# Fitting a nanobody to a bacterial BrnT family toxin

An acidic surface with hydrophobic side chains scattered among its charges poses a chemical problem: a binder must cover the nonpolar parts without stripping water from carboxylates and backbone groups that it cannot partner. This site on a bacterial BrnT family toxin is such a surface, built mainly from strands and loops.

Target sequence: MEIEFDPAKDATNFAKHGVSLQAANVFDWDTAFEREDDRFDYGEIRIVALGLIGDHVHVLVFTEGSHDDAIRAISLRPAEKHEVRFYYGQV

Starting nanobody (VHH): ELQLVESGGGLVQAGGSLTVSCAASGFLRFMAATGWSRQAPGKERELVAMIRRDGSTPYADTVEGRFTISRDNAKNTLYLQMNSLKPEDTAMYYCVASGRGLTNVRVENIDYWGQGTQVTVSG

Predicted starting complex, target first:
Amino acid sequence: MEIEFDPAKDATNFAKHGVSLQAANVFDWDTAFEREDDRFDYGEIRIVALGLIGDHVHVLVFTEGSHDDAIRAISLRPAEKHEVRFYYGQV
Amino acid sequence: ELQLVESGGGLVQAGGSLTVSCAASGFLRFMAATGWSRQAPGKERELVAMIRRDGSTPYADTVEGRFTISRDNAKNTLYLQMNSLKPEDTAMYYCVASGRGLTNVRVENIDYWGQGTQVTVSG
């Protein structure tokens, strides 16, 4: 699976969260929890994934990429304490 | 919102073949796992076949070698090809999807269920 992102979005994400969207390349999909992000009508389907990068839980928002084997990362941030508790409470 | 609509169920003779289909709203291929569950009369629901985002396809022991799951990403459609059908395969077949990682999918934690399509195997 290929991870795509907008470089301008990456710069904004890094400034805001201290994490590059490139880090999505090492996201642990096998143990992640994913659900549709239906809080707004984005004009596209968005997925929120709660999962590990290394030993730390992160929140990745993504959508369909430019081709079948790609996703487009929209935002990536460290999980907050309540999200970490949720993650470990589900396993 | 993810919606799953099954079709292609029907009556078939033992030894026969049938394909069931699941049309999905537009993010089926993004879910961690998609697949098929079934419920026979008087029995509990069971997972039959799953396809994971990485393309691996685990099957229930009772159907392995006879059933083939596949996905057409361009059509956002999931298929189950059922060959060498037995009367024991008679069940309501449900299209399912899970946002859980590949190692944790169980029938008890399936997030999305279709309405089901009936498959009846006679003889």
């Amino acid at each position: 699976m290929e991870i795509e992102f907008d470089p301008a979005k990456d710069a904004t994400n890094f400034a805001k969260h201290g994490v590059s969207l490139q880090a999505a390349n090492v996201f642990d999909w096998d143990t992640a929890f994913e659900r549709e992000d239906d809080r707004f009508d984005y004009g596209e389907i968005r997925i929120v994934a709660l999962g590990l990068i290394g030993d730390h839980v992160h929140v990745l928002v993504f959508t369909e990429g430019s081709h079948d084997d790609a996703i487009r990362a929209i935002s990536l941030r460290p999980a907050e304490k309540h999200e970490v508790r949720f993650y470990y409470g589900q396993v | 919102e993810l919606q799953l609509v099954e079709s292609g169920g029907g009556l078939v003779q033992a030894g026969g073949s049938l394909t069931v289909s699941c049309a999905a709203s537009g993010f089926l291929r993004f879910m961690a796992a998609t697949g098929w569950s079934r419920q026979a009369p008087g029995k509990e629901r069971e997972l039959v076949a799953m396809i994971r985002r990485d393309g691996s396809t685990p099957y229930a022991d009772t159907v392995e070698g006879r059933f083939t799951i596949s996905r057409d990403n361009a059509k956002n459609t999931l298929y189950l090809q059922m060959n060498s059908l037995k009367p024991e395969d008679t069940a309501m077949y449900y299209c399912v999807a899970s946002g859980r990682g590949l190692t944790n999918v169980r029938v008890e934690n399936i997030d999305y269920w279709g309405q089901g399509t009936q498959v009846t195997v006679s003889g």

All structures and binding outcomes here were predicted by computer, and none was measured. Numbering runs sequentially along each chain rather than following an antibody scheme. Each variant was made from the running best, initially the starting design, and compared with it.

## CDR1 and CDR3 along the target's strands

The first variant combined F30R and R100L. In CDR1, Phe30 had rested on target Ile47, Glu64 and Ile71; in CDR3, Arg100 had lain against target Phe33 and hydrogen-bonded to Gln90. The pair came out behind in the prediction and was dropped. No reliable pose emerged, though placing a charge beside isoleucines may have been costly.

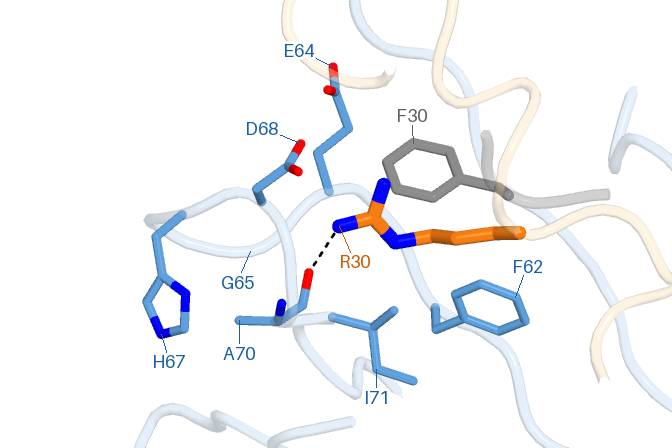
F30R near target Phe62, Glu64 and Ile71, with the old side chain gray, the new one orange and the target blue. Throughout, dashed lines are the polar contacts of just the one model drawn; only those that persist from model to model count as bonds in the text.

F27I changed a CDR1 ring touching target Glu36, Ile45 and Ile47, while L102I changed a CDR3 residue whose backbone bonded to that of target Asp30. This variant was predicted to bind better and became the running best. In a shifted pose, Ile27 met target Ile45, Ile47, Phe62, Thr63 and Glu64, and Ile102 met target Thr31, Phe33 and Gln90. The branched side chains may have fitted these surfaces more closely, but neither was tested alone.

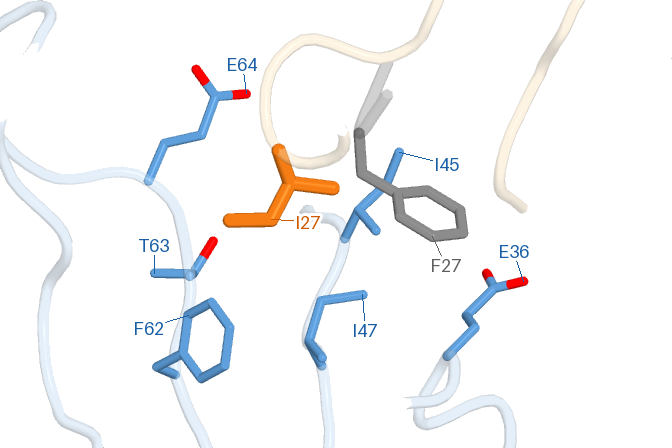
F27I among target Ile45, Ile47, Phe62 and Glu64.

Next came A32P, G99R and R100L. Binder Ala32 had grazed target Glu34, Gly99 had paired with that glutamate's backbone, and Arg100 had leaned on target Phe33. The prediction put the trio far behind, and it was discarded. Without a dependable pose the cause stayed open; proline may have distorted CDR1, or leucine may have replaced Arg100 poorly.

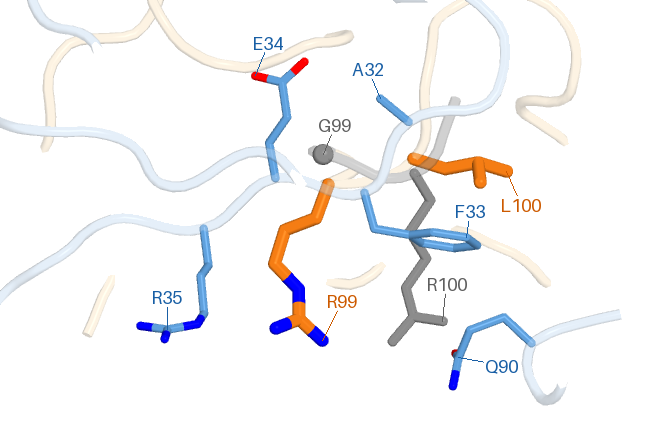
G99R and R100L beside target Phe33, Glu34 and Gln90.

P58K in CDR2, with T103R and N104F in CDR3, replaced residues that had no lasting contact with the target. The variant came out ahead in the prediction, and all three were carried forward. The pose shifted: Arg103 paired with the backbone of target Asp30 and touched Thr31, while Phe104 covered target Thr31, Phe33 and Val91. Lys58 made no steady contact, so the extended CDR3 interface was the likelier source of the gain.

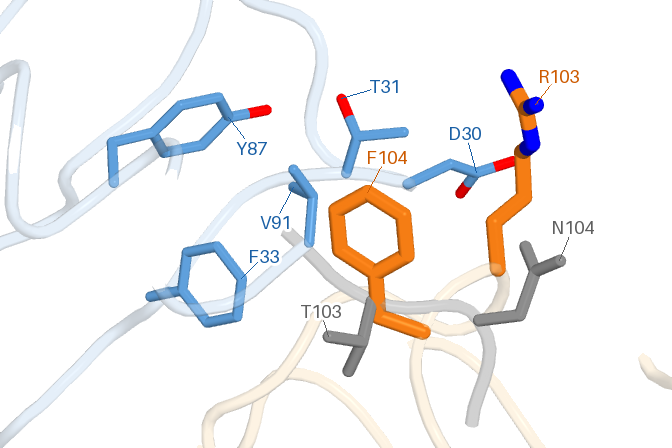
N104F and T103R near target Asp30, Thr31 and Phe33, with the old binder laid onto the new pose.

## Around target Glu34

A32N and G99R altered binder Ala32, now resting on target Glu34, and Gly99, that glutamate's backbone partner. Predicted binding was better, making this the running best. Asn32 hydrogen-bonded to target Glu34 and the backbone of target Trp29. Arg99 kept the backbone pairing and added packing against Glu34. A small hydrogen-bond donor and a nearby positive charge plausibly suited the carboxylate, though their shares could not be separated.

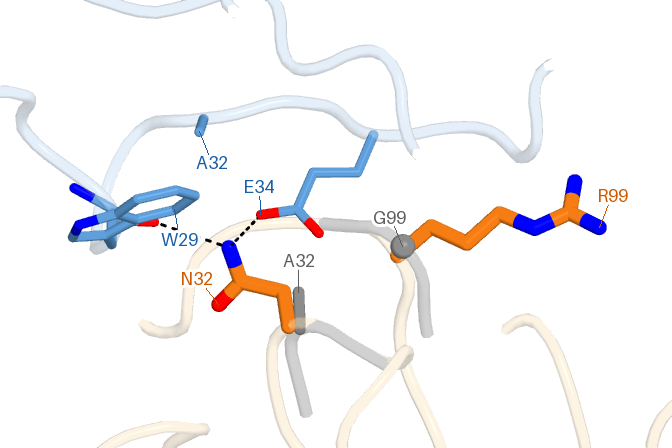
G99R and A32N with target Trp29, Ala32 and Glu34.

R53K was paired with R99T. Arg53 in CDR2 had formed a salt bridge with target Glu34 and touched target Met1, Trp29 and Phe62; Arg99 had also held Glu34. This variant came out far behind in the prediction. Lys53 kept the salt bridge but lost Phe62, Thr99 kept its predecessor's contacts, and binder Asn32 rearranged its hydrogen bonds. Arginine's reach and flat head group may have mattered at either position.

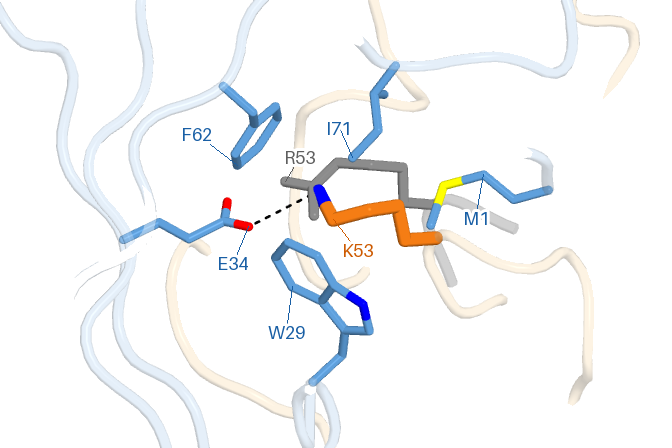
R53K beside target Met1, Trp29, Glu34 and Phe62.

## The nonpolar patches and the target's Trp29 to Ala32 loop

F30R and F104A removed binder rings that had covered, respectively, target Ile45, Ile47 and Glu64, and target Thr31 and Phe33. The result was predicted to bind far worse. Arg30 made a salt bridge to Glu64, and Ala104 only brushed target Asp30 and Val91. The new ion pair apparently could not repay the lost packing.

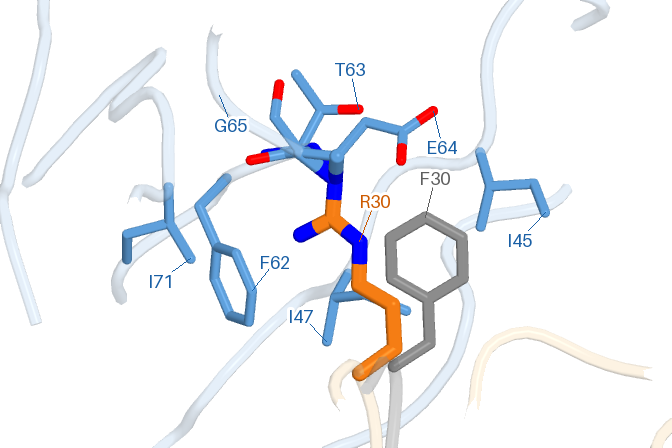
F30R facing target Ile45, Ile47 and Glu64.

N32H replaced the asparagine linking target Trp29 and Glu34, and G101N replaced a CDR3 glycine paired with the backbone of target Ala32. Together they fell far behind in the prediction, with no trustworthy pose. Either larger side chain could have crowded the target loop.

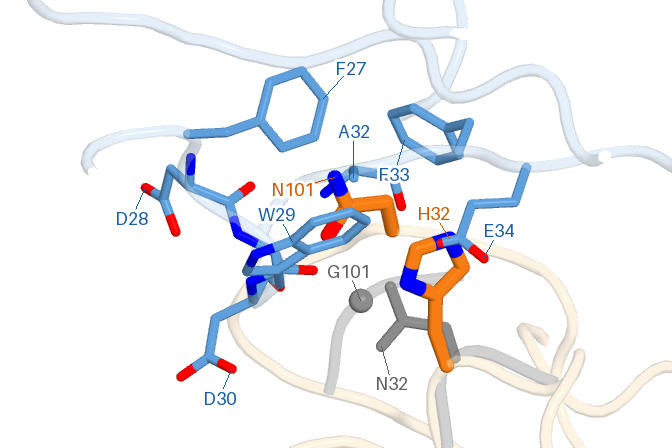
N32H and G101N near target Trp29, Ala32 and Glu34, with the variant laid onto the earlier pose.

F30W enlarged the ring on target Ile45 and Ile47, while G101Y put a ring on the backbone partner of target Ala32. Binding was predicted to be far worse, and the binder could not be placed reliably. Close backbone pairing may leave no room for tyrosine, although tryptophan could also have fitted badly.

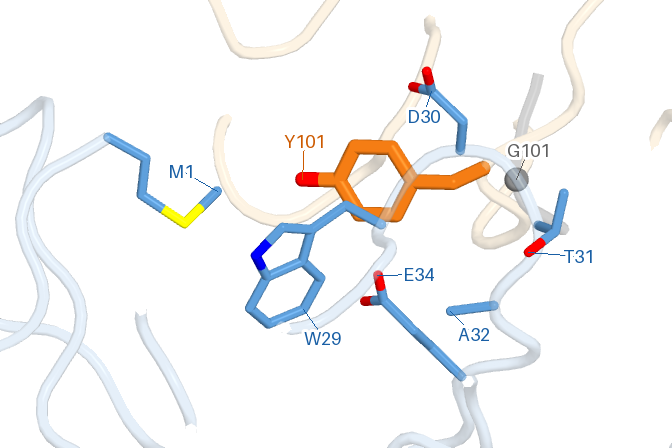
G101Y beside target Trp29, Asp30, Thr31 and Ala32.

R29S shortened a CDR1 arginine that had hydrogen-bonded to the backbones of target Asp68 and Ala70, and F104G removed the ring on target Thr31 and Phe33. The prediction placed this variant far behind. Its pose was uncertain, but serine probably lacked the reach of arginine, and glycine offered no side chain to bury.

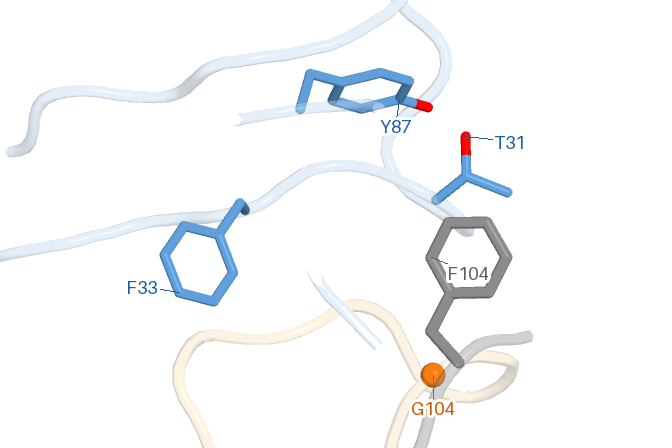
F104G next to target Thr31, Phe33 and Tyr87.

## CDR2 and its neighbouring loops

R53S, D54W and R100I came together. Arg53 had been salt-bridged to target Glu34, Asp54 had skimmed target Met1, and Arg100 had engaged target Phe33 and Gln90. The variant was predicted to bind far worse. No clear pose resulted; giving up both arginines against an acidic target was one plausible cost.

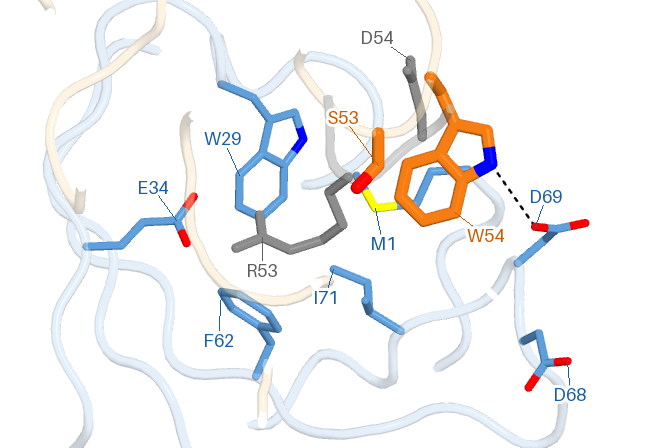
R53S and D54W near target Met1, Trp29 and Glu34.

Another variant carried F30H, R52K and G101L. Phe30 had covered target Ile45 and Ile47, Arg52 had formed a salt bridge with target Asp30, and Gly101 had paired with target Ala32. It came out far behind in the prediction. The binder adopted a different pose, with Leu101 on target Met1 and neither His30 nor Lys52 in steady contact, suggesting that the earlier arrangement no longer fitted.

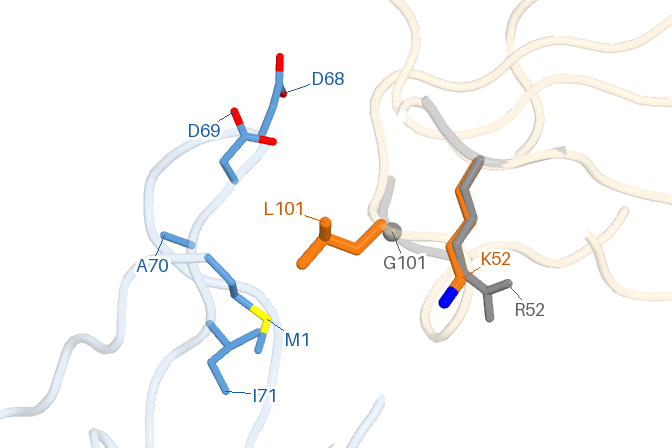
G101L and R52K with target Met1, Asp68 and Ile71, the old binder laid onto the new pose.

## The target's Glu34 strand and Asp68 loop

N32G and R99N changed binder residues that had both touched and hydrogen-bonded to target Glu34. Predicted binding was far worse. Asn99 preserved the backbone pairing and packing, but Gly32 scarcely reached Glu34. Losing the Asn32 hydrogen bonds, the Arg99 charge or both probably accounted for the drop.

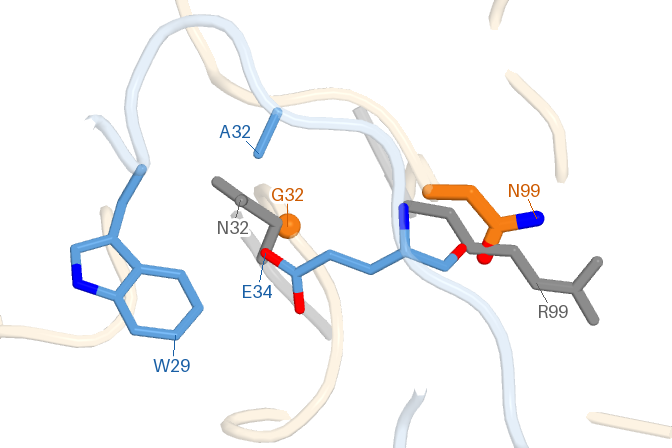
R99N and N32G by target Trp29, Ala32 and Glu34.

I27S, N32Y and D54F followed. Ile27 by now only grazed target Glu64, as Asp54 did target Met1, whereas Asn32 bonded to target Trp29 and Glu34. The combination landed far behind in the prediction and gave no settled pose. Tyrosine may have been too bulky for the asparagine's niche.

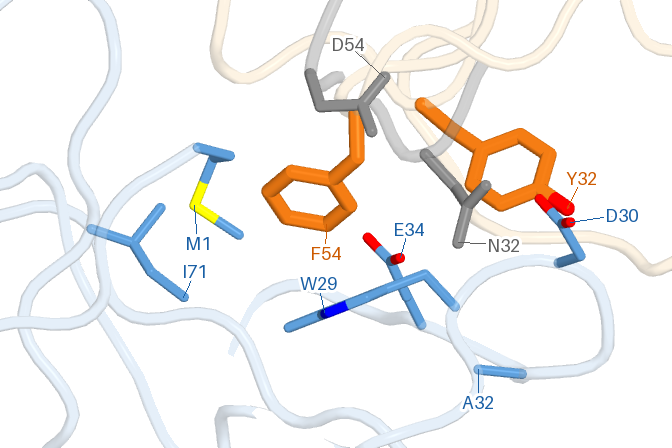
N32Y and D54F near target Met1, Trp29 and Glu34.

R29K exchanged the arginine bonded to the backbones of target Asp68 and Ala70, and R100Y the one on target Phe33 and Gln90. This pair was predicted to bind far worse. Lys29 kept those backbone bonds and added target His67, while Tyr100 stayed on Phe33 without bonding to Gln90. That loss may have contributed, but the contacts did not explain so large a drop.

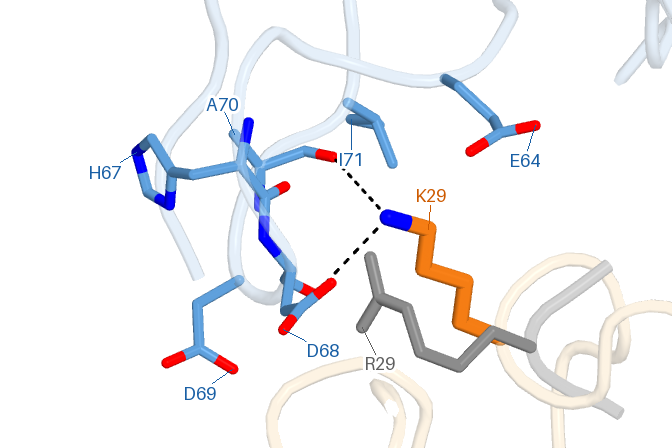
R29K beside target Glu64, His67, Asp68 and Ala70.

N32K and R99N moved a positive charge between binder positions that had both contacted target Glu34. The variant came out far behind in the prediction. It had no reliable pose, but the outcome suggested that a charge near Glu34 was insufficient without suitable geometry.

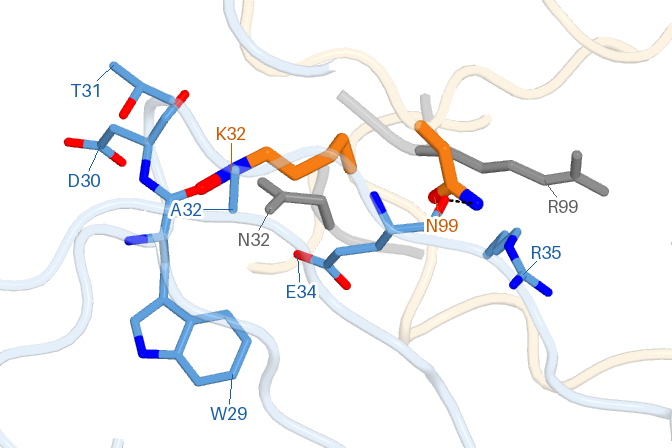
N32K and R99N around target Trp29, Ala32 and Glu34.

## CDR3 along the target backbone

R99H and R103Y put rings in place of arginines paired with the backbones of target Glu34 and Asp30, respectively. The modelled binding was far worse. Both new residues retained the old contacts, although binder Phe30 lost target Ile47. Weaker attraction to the acidic surface was a possible reason that the contacts alone would not show.

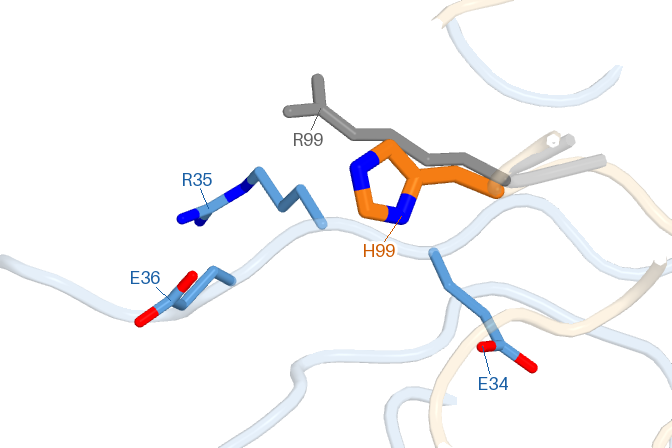
R99H alongside target Glu34, Arg35 and Glu36.

R99F and G101I placed hydrophobic side chains on the backbone partners of target Glu34 and Ala32. The prediction left them far behind, without a convincing pose. Every replacement of Gly101 had fared badly, consistent with a tight space, though each had come with other mutations.

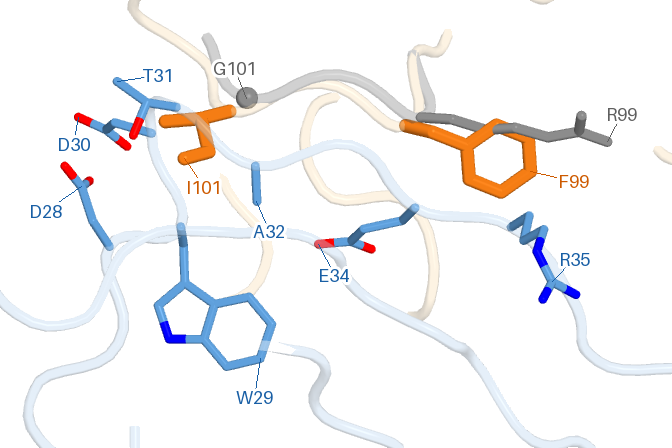
G101I and R99F near target Ala32 and Glu34, with the variant laid onto the earlier pose.

R52N changed the salt-bridge partner of target Asp30, and R100L the arginine on target Phe33 and Gln90. This variant was predicted to bind far worse. Its pose was unresolved, but neutral replacements presumably complemented the acidic site less well.

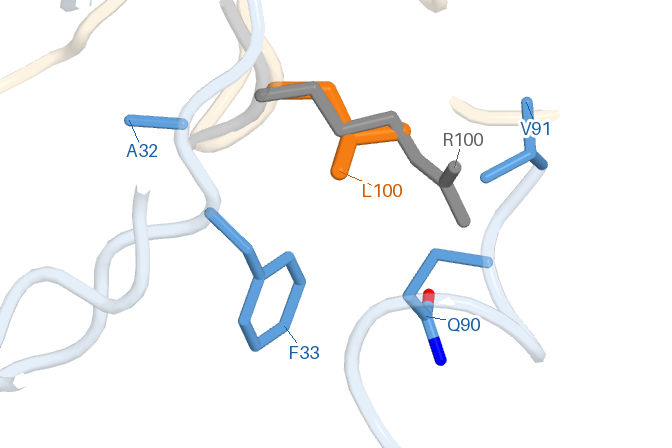
R100L near target Phe33, Gln90 and Val91.

## The whole interface

The best design overall carried F27I, A32N, P58K, G99R, L102I, T103R and N104F. It was predicted to bind far better than the start, with a confidently modelled interface.

Final sequence: ELQLVESGGGLVQAGGSLTVSCAASGILRFMNATGWSRQAPGKERELVAMIRRDGSTKYADTVEGRFTISRDNAKNTLYLQMNSLKPEDTAMYYCVASRRGIRFVRVENIDYWGQGTQVTVSG

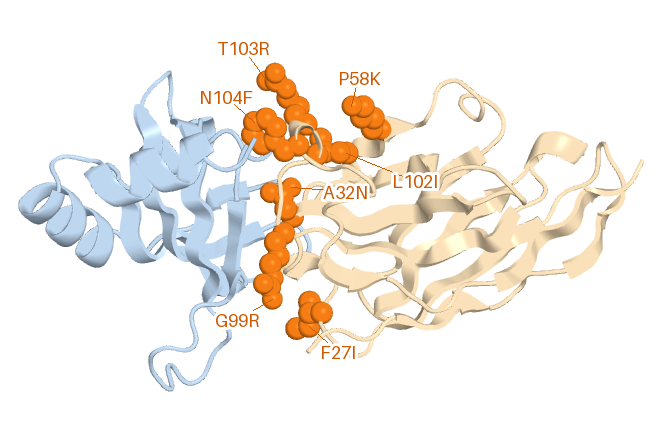
The final complex, with the target pale blue, the binder pale orange and side chains that differ from the start as orange spheres.

The predictions favored a CDR3 whose residues 99 and 101 to 103 paired with the backbone of target Glu34, Ala32 and Asp30, with glycine at binder position 101. They favored arginines around the target's acids: Arg52 and Arg103 at Asp30, Arg53 and Arg99 at Glu34, and Arg29 at the Asp68 loop. Binder Arg100 spanned target Phe33 and Gln90, and the small amide of Asn32 linked target Trp29 and Glu34. Binder Phe30 and Phe104 supplied nonpolar cover, the former over target Ile45 and Ile47, the latter over target Thr31 and Phe33.

Because mutations always came in groups, preferences at single positions remained inferences. Within that limit, the predictions argued against a side chain at binder position 101, glycine or bulky residues at 32, replacing either interface phenylalanine, and trading away interface arginines, even for lysine.